Single and successive substitutions in an antibody Fv directed at the flagellar protein FliS

The target was the bacterial flagellar protein FliS, with this sequence: MQNYTTLNNRRPNMNPYLVKDILEATQQQLVIKLYDLAIVSCKKHELRKTNNAIQALIDALNFEEENASQIATGLFKLYKYCQDQMRNSNYPIVVRILSELRESWVSVFNNN
The starting design was an antibody Fv, written as VH and then VL, each chain numbered sequentially from its first residue: VH: QVQLQQPGAELVKPGASVKLSCKASGYTFTKYSIHWVKQRPGRGLEWIGRIYAGSGSTAYNEKFKSKATLQVDKPSSTAYMQLSSLTSEDSAVYYCARHPTRSNMALAYWGQGTTLTVSS VL: QAVVTQESALTTSPGETVTLTCRSSTGAVTDGNFPNWVQEKPDHLFTGLIGGTSKRLPGVPARFSGSLIGDKAALTITGGQTEDEAIYFCALVYNGVHVFGGGTKLTVL

Predicted starting complex, target first:
Amino acid sequence: MQNYTTLNNRRPNMNPYLVKDILEATQQQLVIKLYDLAIVSCKKHELRKTNNAIQALIDALNFEEENASQIATGLFKLYKYCQDQMRNSNYPIVVRILSELRESWVSVFNNN
Amino acid sequence: QVQLQQPGAELVKPGASVKLSCKASGYTFTKYSIHWVKQRPGRGLEWIGRIYAGSGSTAYNEKFKSKATLQVDKPSSTAYMQLSSLTSEDSAVYYCARHPTRSNMALAYWGQGTTLTVSS
Amino acid sequence: QAVVTQESALTTSPGETVTLTCRSSTGAVTDGNFPNWVQEKPDHLFTGLIGGTSKRLPGVPARFSGSLIGDKAALTITGGQTEDEAIYFCALVYNGVHVFGGGTKLTVL
């Protein structure tokens, strides 16, 4: 698994025009709540709850839309990395990654 | 009960074109891509390309870019692959396949394949 | 032009655990290559088993699991059964292009 520094150099650049291309439509309104669940459960060191919330974020991705597929792949890699770090009890890095991604989504939703 | 239905066989002459069909059922056709795969005996599987049924957007393996053309017909939920300028190298079994979900790029559901024979 | 390499053949016995591997000529296999596994049984019957490295697809028995081991993707069959005798293909995705391995013929004796 790549380290966080390598993944951070490839951090997806999210923007409001690509939200519906990145996410399954039925999951868009839940994405912030899923981040919050994952962050809270990660701070409590709850492996299964955290990785289930991250899995829901993965399952919300849409790879069929060509214009957003690179962004969706970047998110997929970061989410998988977080699940692996949870299995290694590396909780602070998971909180940091998910919090930064959450802020990016909040910015995207607020500019719409 | 996702199903991809393909004709069992096609017999064509060298130099001709053929249009292979893949009729989808059991799901919303326009939400998914259809992928096409070639299998020759002893040569494994080769990915030809895919077409997203929602927009008609295509991607091709460069090896097949001048050989294959992918199309969809939304009203009939049918994907097509046209193969042109047929030679004996095009004799193979051709499959269509679909992802399990839009969030997973695996090829989960496969048609039964169409055996194409290019013979004089 | 990436080449994906698998063992050509492996033999196992009922109840045993066997691991099939999938190597990329371009370097280590990562989740970004979206490793996935399909099973071919007689009369060209293809079924997807694993996608996204480790996600078991619907209807696939729990004895099938996927992972990354070292620089390779892996398919592990824990407690293999006689009906698992088949050809197993892995595929890796490179910039939207799918590349299949040569397939591993698994014999269960």
All structures, and every change in binding reported here, were computed with a structure prediction model and not measured in the laboratory.

The first round tested VH Tyr52His. With the starting design as the baseline, Tyr52His was predicted to lower affinity for the target by a wide margin, and the starting design remained the current lead. Tyr52 lay in CDR-H2, where its ring rested against Glu64 and Glu65 of a target loop and the residue hydrogen-bonded to Glu65. The model did not settle on a placement for His52, so its own contacts could not be read. A plausible reason for the loss is that histidine's smaller ring covered less of the two glutamates than tyrosine's had.

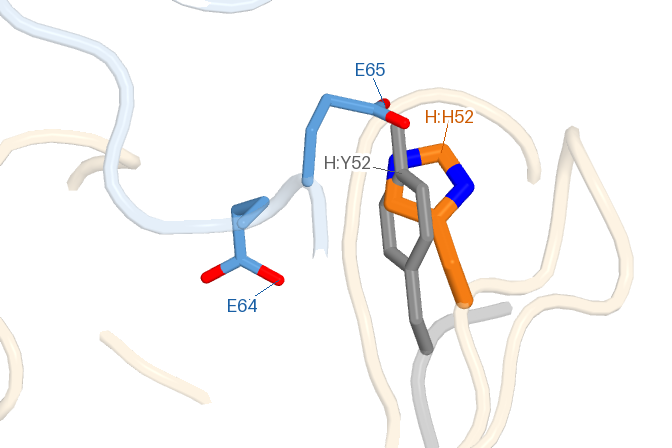
Close-up of VH Tyr52His, with the old side chain in gray, the new one in orange and the target's Glu64 and Glu65 in blue. Only one of the repeated predictions is pictured each time, with dashes for its possible hydrogen bonds; some don't hold up in repeat predictions, and the text doesn't count them.

The second round tested VL Phe34Asp. Upon this substitution, the complex with the target was predicted to form far less readily, and the lead was unchanged. Phe34, in CDR-L1, had sat against two aromatic residues of the target, Phe63 and Phe76. No reliable position was obtained for Asp34. The likely explanation is one of polarity: aspartate is small and charged, and it would have offered these phenylalanines neither an aromatic ring nor a nonpolar surface.

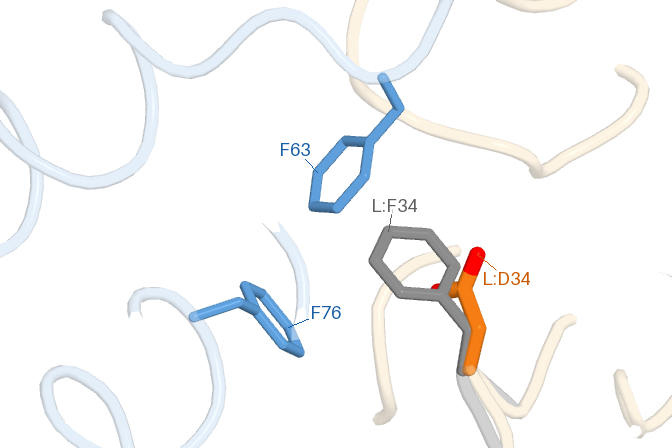
Close-up of VL Phe34Asp, with the variant laid onto the earlier design's pose and the target's Phe63 and Phe76 drawn.

The third round tested VH Arg50Phe. Within the binder, this change was predicted to decrease affinity for the target greatly, and it was not carried forward. Arg50, in CDR-H2, made only slight contact with the target's Glu66, and the pose of Phe50 was uncertain. Phenylalanine removed a positive charge from the neighborhood of an acidic residue, which may have contributed. So light a contact does not by itself account for so large a predicted loss.

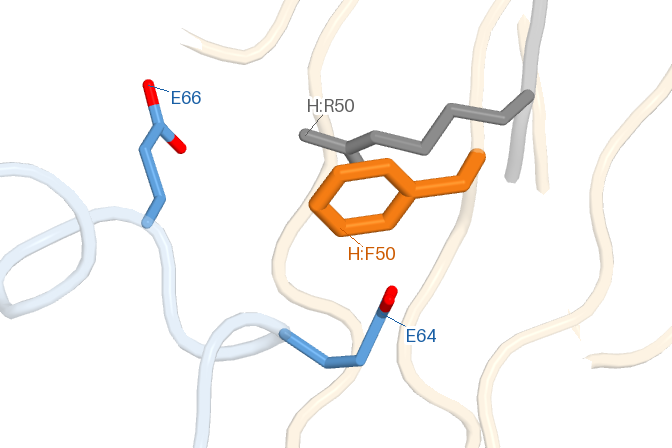
Close-up of VH Arg50Phe, with the target's Glu64 and Glu66 drawn.

The next round tested VH Ser103Met. Per the model, it probably impaired recognition of the target severely, and the starting design was still the lead. Ser103 was a small CDR-H3 residue lying against the target's Asp59 and Leu61. Methionine is much longer and lacks the hydroxyl group, and the model gave it no dependable placement. The added bulk was probably hard to accommodate where serine had fitted closely, although the loss of polarity beside Asp59 could also have mattered.

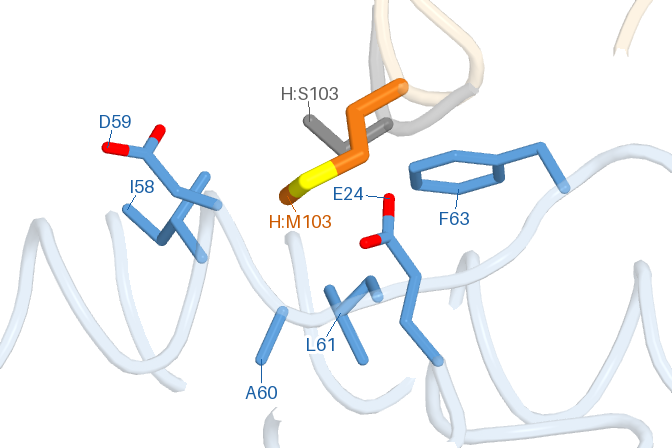
Close-up of VH Ser103Met, with the target's Glu24, Ile58, Asp59, Ala60, Leu61 and Phe63 drawn.

The next round tested VL Gly32Met. Here the substitution was predicted to raise binding, and the Met32 design became the current lead. Gly32, in CDR-L1, had no side chain and only grazed the target's Lys77. Met32 lay against both Phe76 and Lys77, on a helix of the target. The gain probably came from the new nonpolar surface, which could cover the ring of Phe76 and the aliphatic part of the lysine side chain.

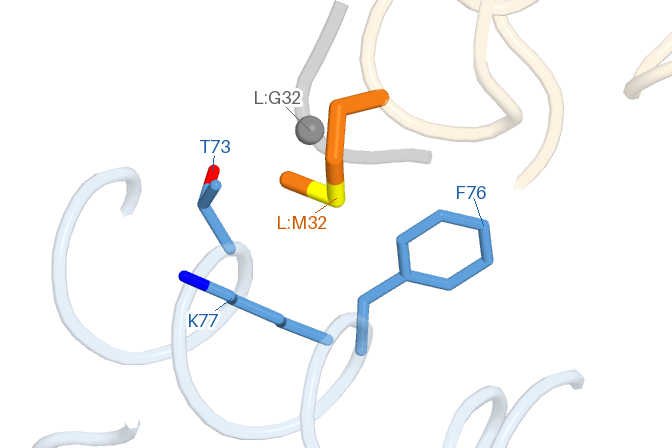
Close-up of VL Gly32Met, with the target's Thr73, Phe76 and Lys77 drawn.

VH Ser33Asn was then introduced into that lead. The Ser33Asn variant looked like a better binder than the current lead, again by prediction, and replaced it. Ser33, in CDR-H1, had held the target's Glu64 through one hydrogen bond from its backbone and another from its side chain. Asn33 kept both kinds of bond, and its side chain added a hydrogen bond to the backbone of Glu64. Around it, VH Tyr32 now packed against Glu64 and VH His99 hydrogen-bonded to it. Asparagine's larger polar side chain, with more capacity for hydrogen bonding, is a reasonable explanation for the tighter hold on this one glutamate.

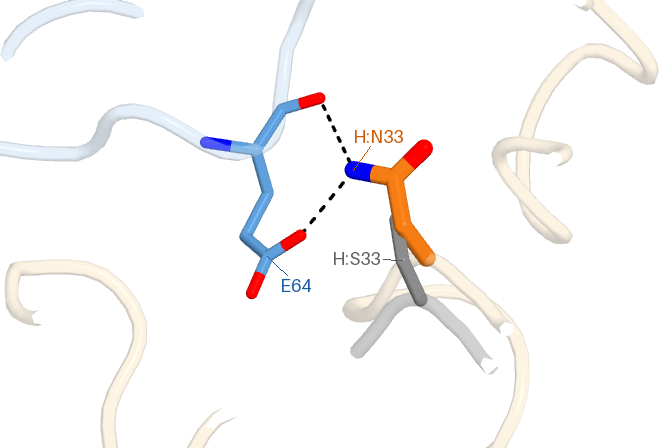
Close-up of VH Ser33Asn, with the target's Glu64 drawn.

The following round tested VL Asp31Tyr. With the current lead as the baseline, Asp31Tyr was predicted to keep affinity for the target about level, and the lead was retained without it. Asp31, in CDR-L1, packed against the target's Phe76 and Lys80 and formed a salt bridge with Lys80. Tyr31 kept the packing on both residues but lost the salt bridge. The tyrosine ring may have offset the missing charge by offering Phe76 and Lys80 a broader surface.

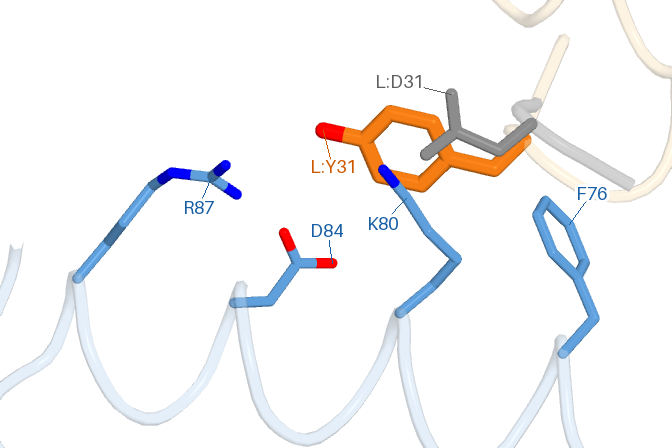
Close-up of VL Asp31Tyr, with the target's Phe76, Lys80, Asp84 and Arg87 drawn.

The next round tested VH Tyr32Asn. Upon this substitution, the complex was predicted to form far less readily, and the lead did not change. Tyr32 was the CDR-H1 residue that had come to pack against the target's Glu64 when its neighbor became asparagine. Asn32 had no clear modelled position. Asparagine is polar but much smaller and not aromatic, so the loss of the ring's coverage over Glu64 is the likeliest cause.

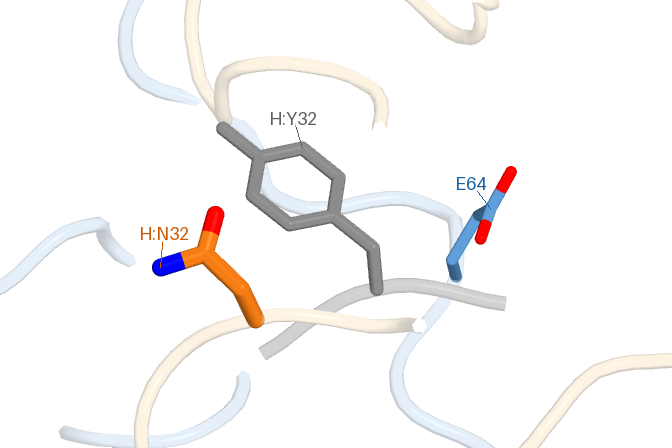
Close-up of VH Tyr32Asn, with the target's Glu64 drawn.

VH position 52 was then revisited with Tyr52Arg. Within the binder, this change was predicted to decrease affinity for the target greatly, and it was set aside. In the current lead, Tyr52 packed against the target's Glu64 and Glu65. Arginine carries a positive charge that might have been expected to suit two glutamates, yet its placement was unresolved. Since histidine had also fared far worse here, the large aromatic ring of tyrosine appears to matter more than a complementary charge.

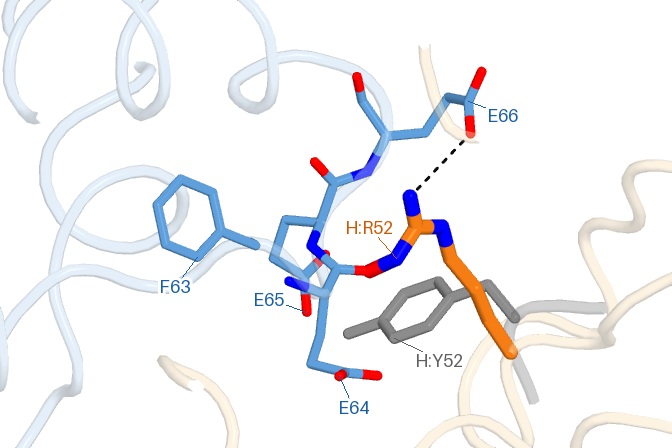
Close-up of VH Tyr52Arg, with the target's Phe63, Glu64, Glu65 and Glu66 drawn.

A second substitution at VL position 34 followed, Phe34Tyr. Per the model, it probably impaired recognition of the target severely, and Phe34 stayed in the lead. Phe34 still packed against the target's Phe63 and Phe76, whereas the position of Tyr34 was not predicted with confidence. Tyrosine retains the aromatic ring and adds only a hydroxyl group. The likely difficulty was therefore that extra polar group among nonpolar rings, which also fits the poor result with aspartate.

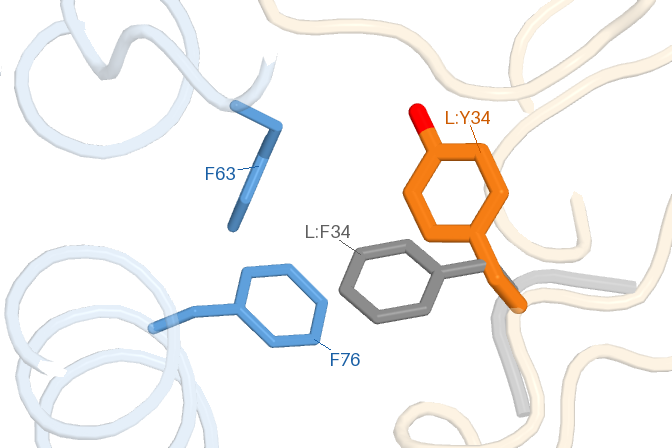
Close-up of VL Phe34Tyr, with the variant laid onto the earlier design's pose and the target's Phe63 and Phe76 drawn.

The next round tested VH Arg102Pro. Here the substitution was predicted to raise binding, and the Pro102 design became the current lead. Arg102, in CDR-H3, had formed a salt bridge with the target's Glu24, packed against Glu24, Asn62 and Glu64, and shared a backbone hydrogen bond with Phe63. Pro102 gave up both contacts with Glu24 but kept the others, while the neighboring VH Ser103 gained a backbone hydrogen bond with Leu61. Proline restricts the backbone, which may have helped the loop hold this arrangement; the contacts alone do not prove it.

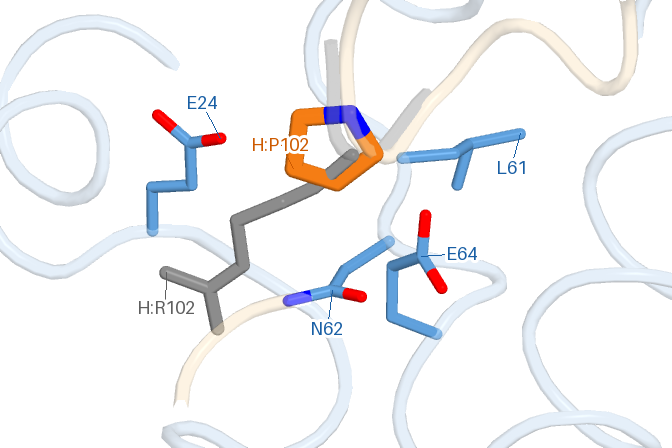
Close-up of VH Arg102Pro, with the target's Glu24, Leu61, Asn62 and Glu64 drawn.

VH Asn33Ala was tested next. The Asn33Ala variant looked like a far worse binder than the current lead in the prediction, and Asn33 was kept. Asn33 held the target's Glu64 by hydrogen bonds from both its backbone and its side chain. The model gave no firm pose for Ala33, but alanine's methyl group cannot form hydrogen bonds. Losing the side-chain bonds to Glu64 is the probable reason for the drop.

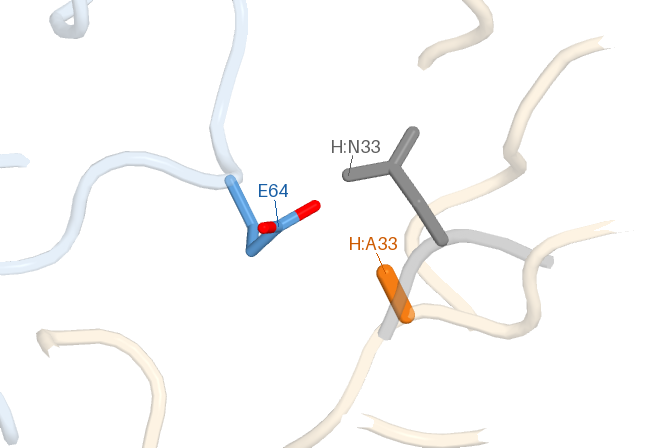
Close-up of VH Asn33Ala, with the target's Glu64 drawn.

The next round tested VH Ala106Gly. With the current lead as the baseline, Ala106Gly was predicted to lower affinity for the target by a wide margin, and it was rejected. Residue 106, in CDR-H3, had no lasting contact with the target either before or after the change. Elsewhere, VH Tyr32 lost its packing on Glu64, while Asn33 packed against Glu64 and Pro102 against Glu24. Glycine's smaller size may have disturbed the loop indirectly, but these mixed shifts do not explain the size of the effect.

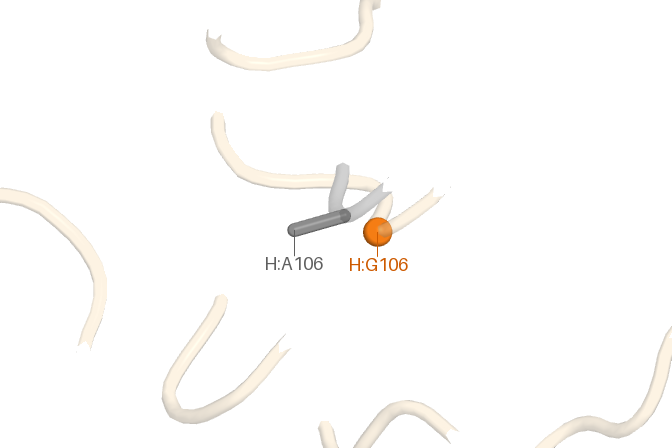
Close-up of VH Ala106Gly, where no target residue is close enough to be drawn.

VH Ser57Val came next. Upon this substitution, the complex was predicted to form far less readily, and Ser57 was retained. Ser57, in CDR-H2, hydrogen-bonded to the target's Glu66. Val57 still touched Glu66 but only packed against it, and Pro102 gained packing on Glu24. Valine's side chain is nonpolar and cannot hydrogen-bond, so it was probably a poor partner for a charged carboxylate.

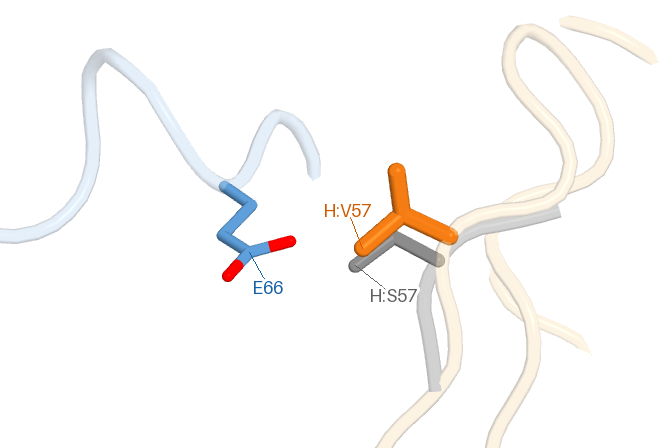
Close-up of VH Ser57Val, with the target's Glu66 drawn.

VH position 103 was then tested again, with Ser103Thr. Within the binder, this change was predicted to decrease affinity for the target greatly, and the lead stood. Ser103 packed against the target's Asp59 and Leu61, its side chain hydrogen-bonded to the backbone of Asp59, and its backbone bonded to that of Leu61. Thr103 could not be placed with confidence. Threonine keeps the hydroxyl and adds one methyl group, so limited space is the likeliest problem, in line with the result for methionine.

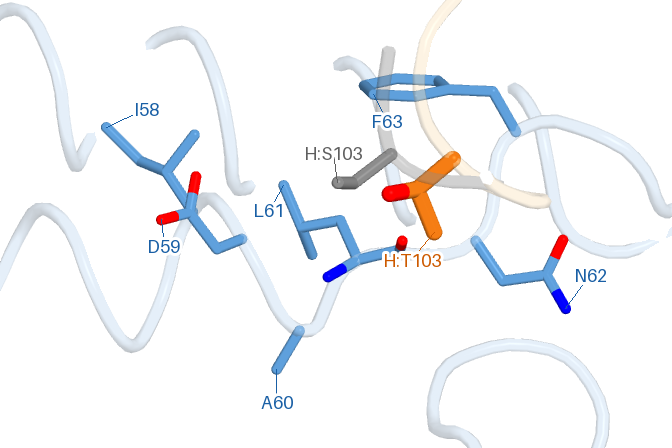
Close-up of VH Ser103Thr, with the variant laid onto the earlier design's pose and the target's Ile58, Asp59, Ala60, Leu61, Asn62 and Phe63 drawn.

The best design overall was thus the starting Fv carrying VL Gly32Met/VH Ser33Asn/VH Arg102Pro. It was predicted to bind far better than the starting design, with moderate confidence in its modelled interface. Its sequence was: VH: QVQLQQPGAELVKPGASVKLSCKASGYTFTKYNIHWVKQRPGRGLEWIGRIYAGSGSTAYNEKFKSKATLQVDKPSSTAYMQLSSLTSEDSAVYYCARHPTPSNMALAYWGQGTTLTVSS VL: QAVVTQESALTTSPGETVTLTCRSSTGAVTDMNFPNWVQEKPDHLFTGLIGGTSKRLPGVPARFSGSLIGDKAALTITGGQTEDEAIYFCALVYNGVHVFGGGTKLTVL

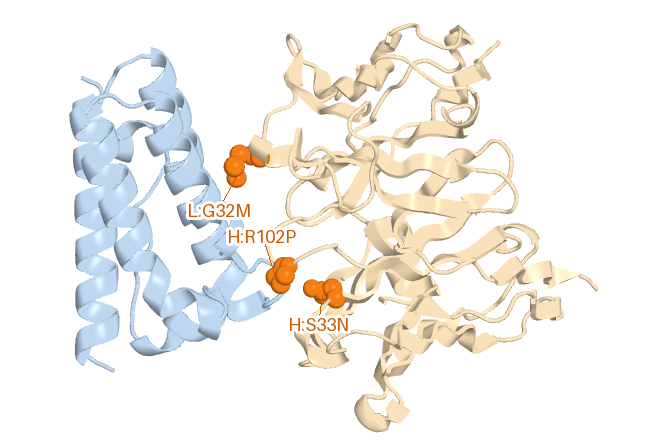
The whole final complex, with the target in pale blue, the binder in pale orange and the side chains that differ from the start shown as orange spheres.

Taken together, the predictions favored a binder that closes around the target's loop from Leu61 to Glu65 and reaches the helices on either side. Glu64 was the center of the VH contacts. It called for a side chain at VH 33 that can hydrogen-bond, with asparagine preferred to serine and alanine strongly disfavored, and for tyrosine at VH 32 and VH 52. Replacing Tyr52 with arginine did not help, so positive charge alone was no substitute for an aromatic ring beside these glutamates. At VH 57, a small polar residue suited Glu66 better than valine did.

Near Asp59 and Leu61, VH 103 was best left as serine, since both larger residues tested were predicted to be much worse. Proline was favored over arginine at VH 102, even at the cost of a salt bridge. On the VL side, Phe63 and Phe76 favored an unmodified phenylalanine at position 34, and Phe76 and Lys77 favored methionine over glycine at position 32. Position 31 was more tolerant, accepting aspartate or tyrosine about equally. VH Arg50 and Ala106 were also best kept, although their contacts do not show why. The predictions therefore advise against polar groups facing the target's phenylalanines, added bulk at VH 103, and the loss of hydrogen bonding or aromatic cover around Glu64.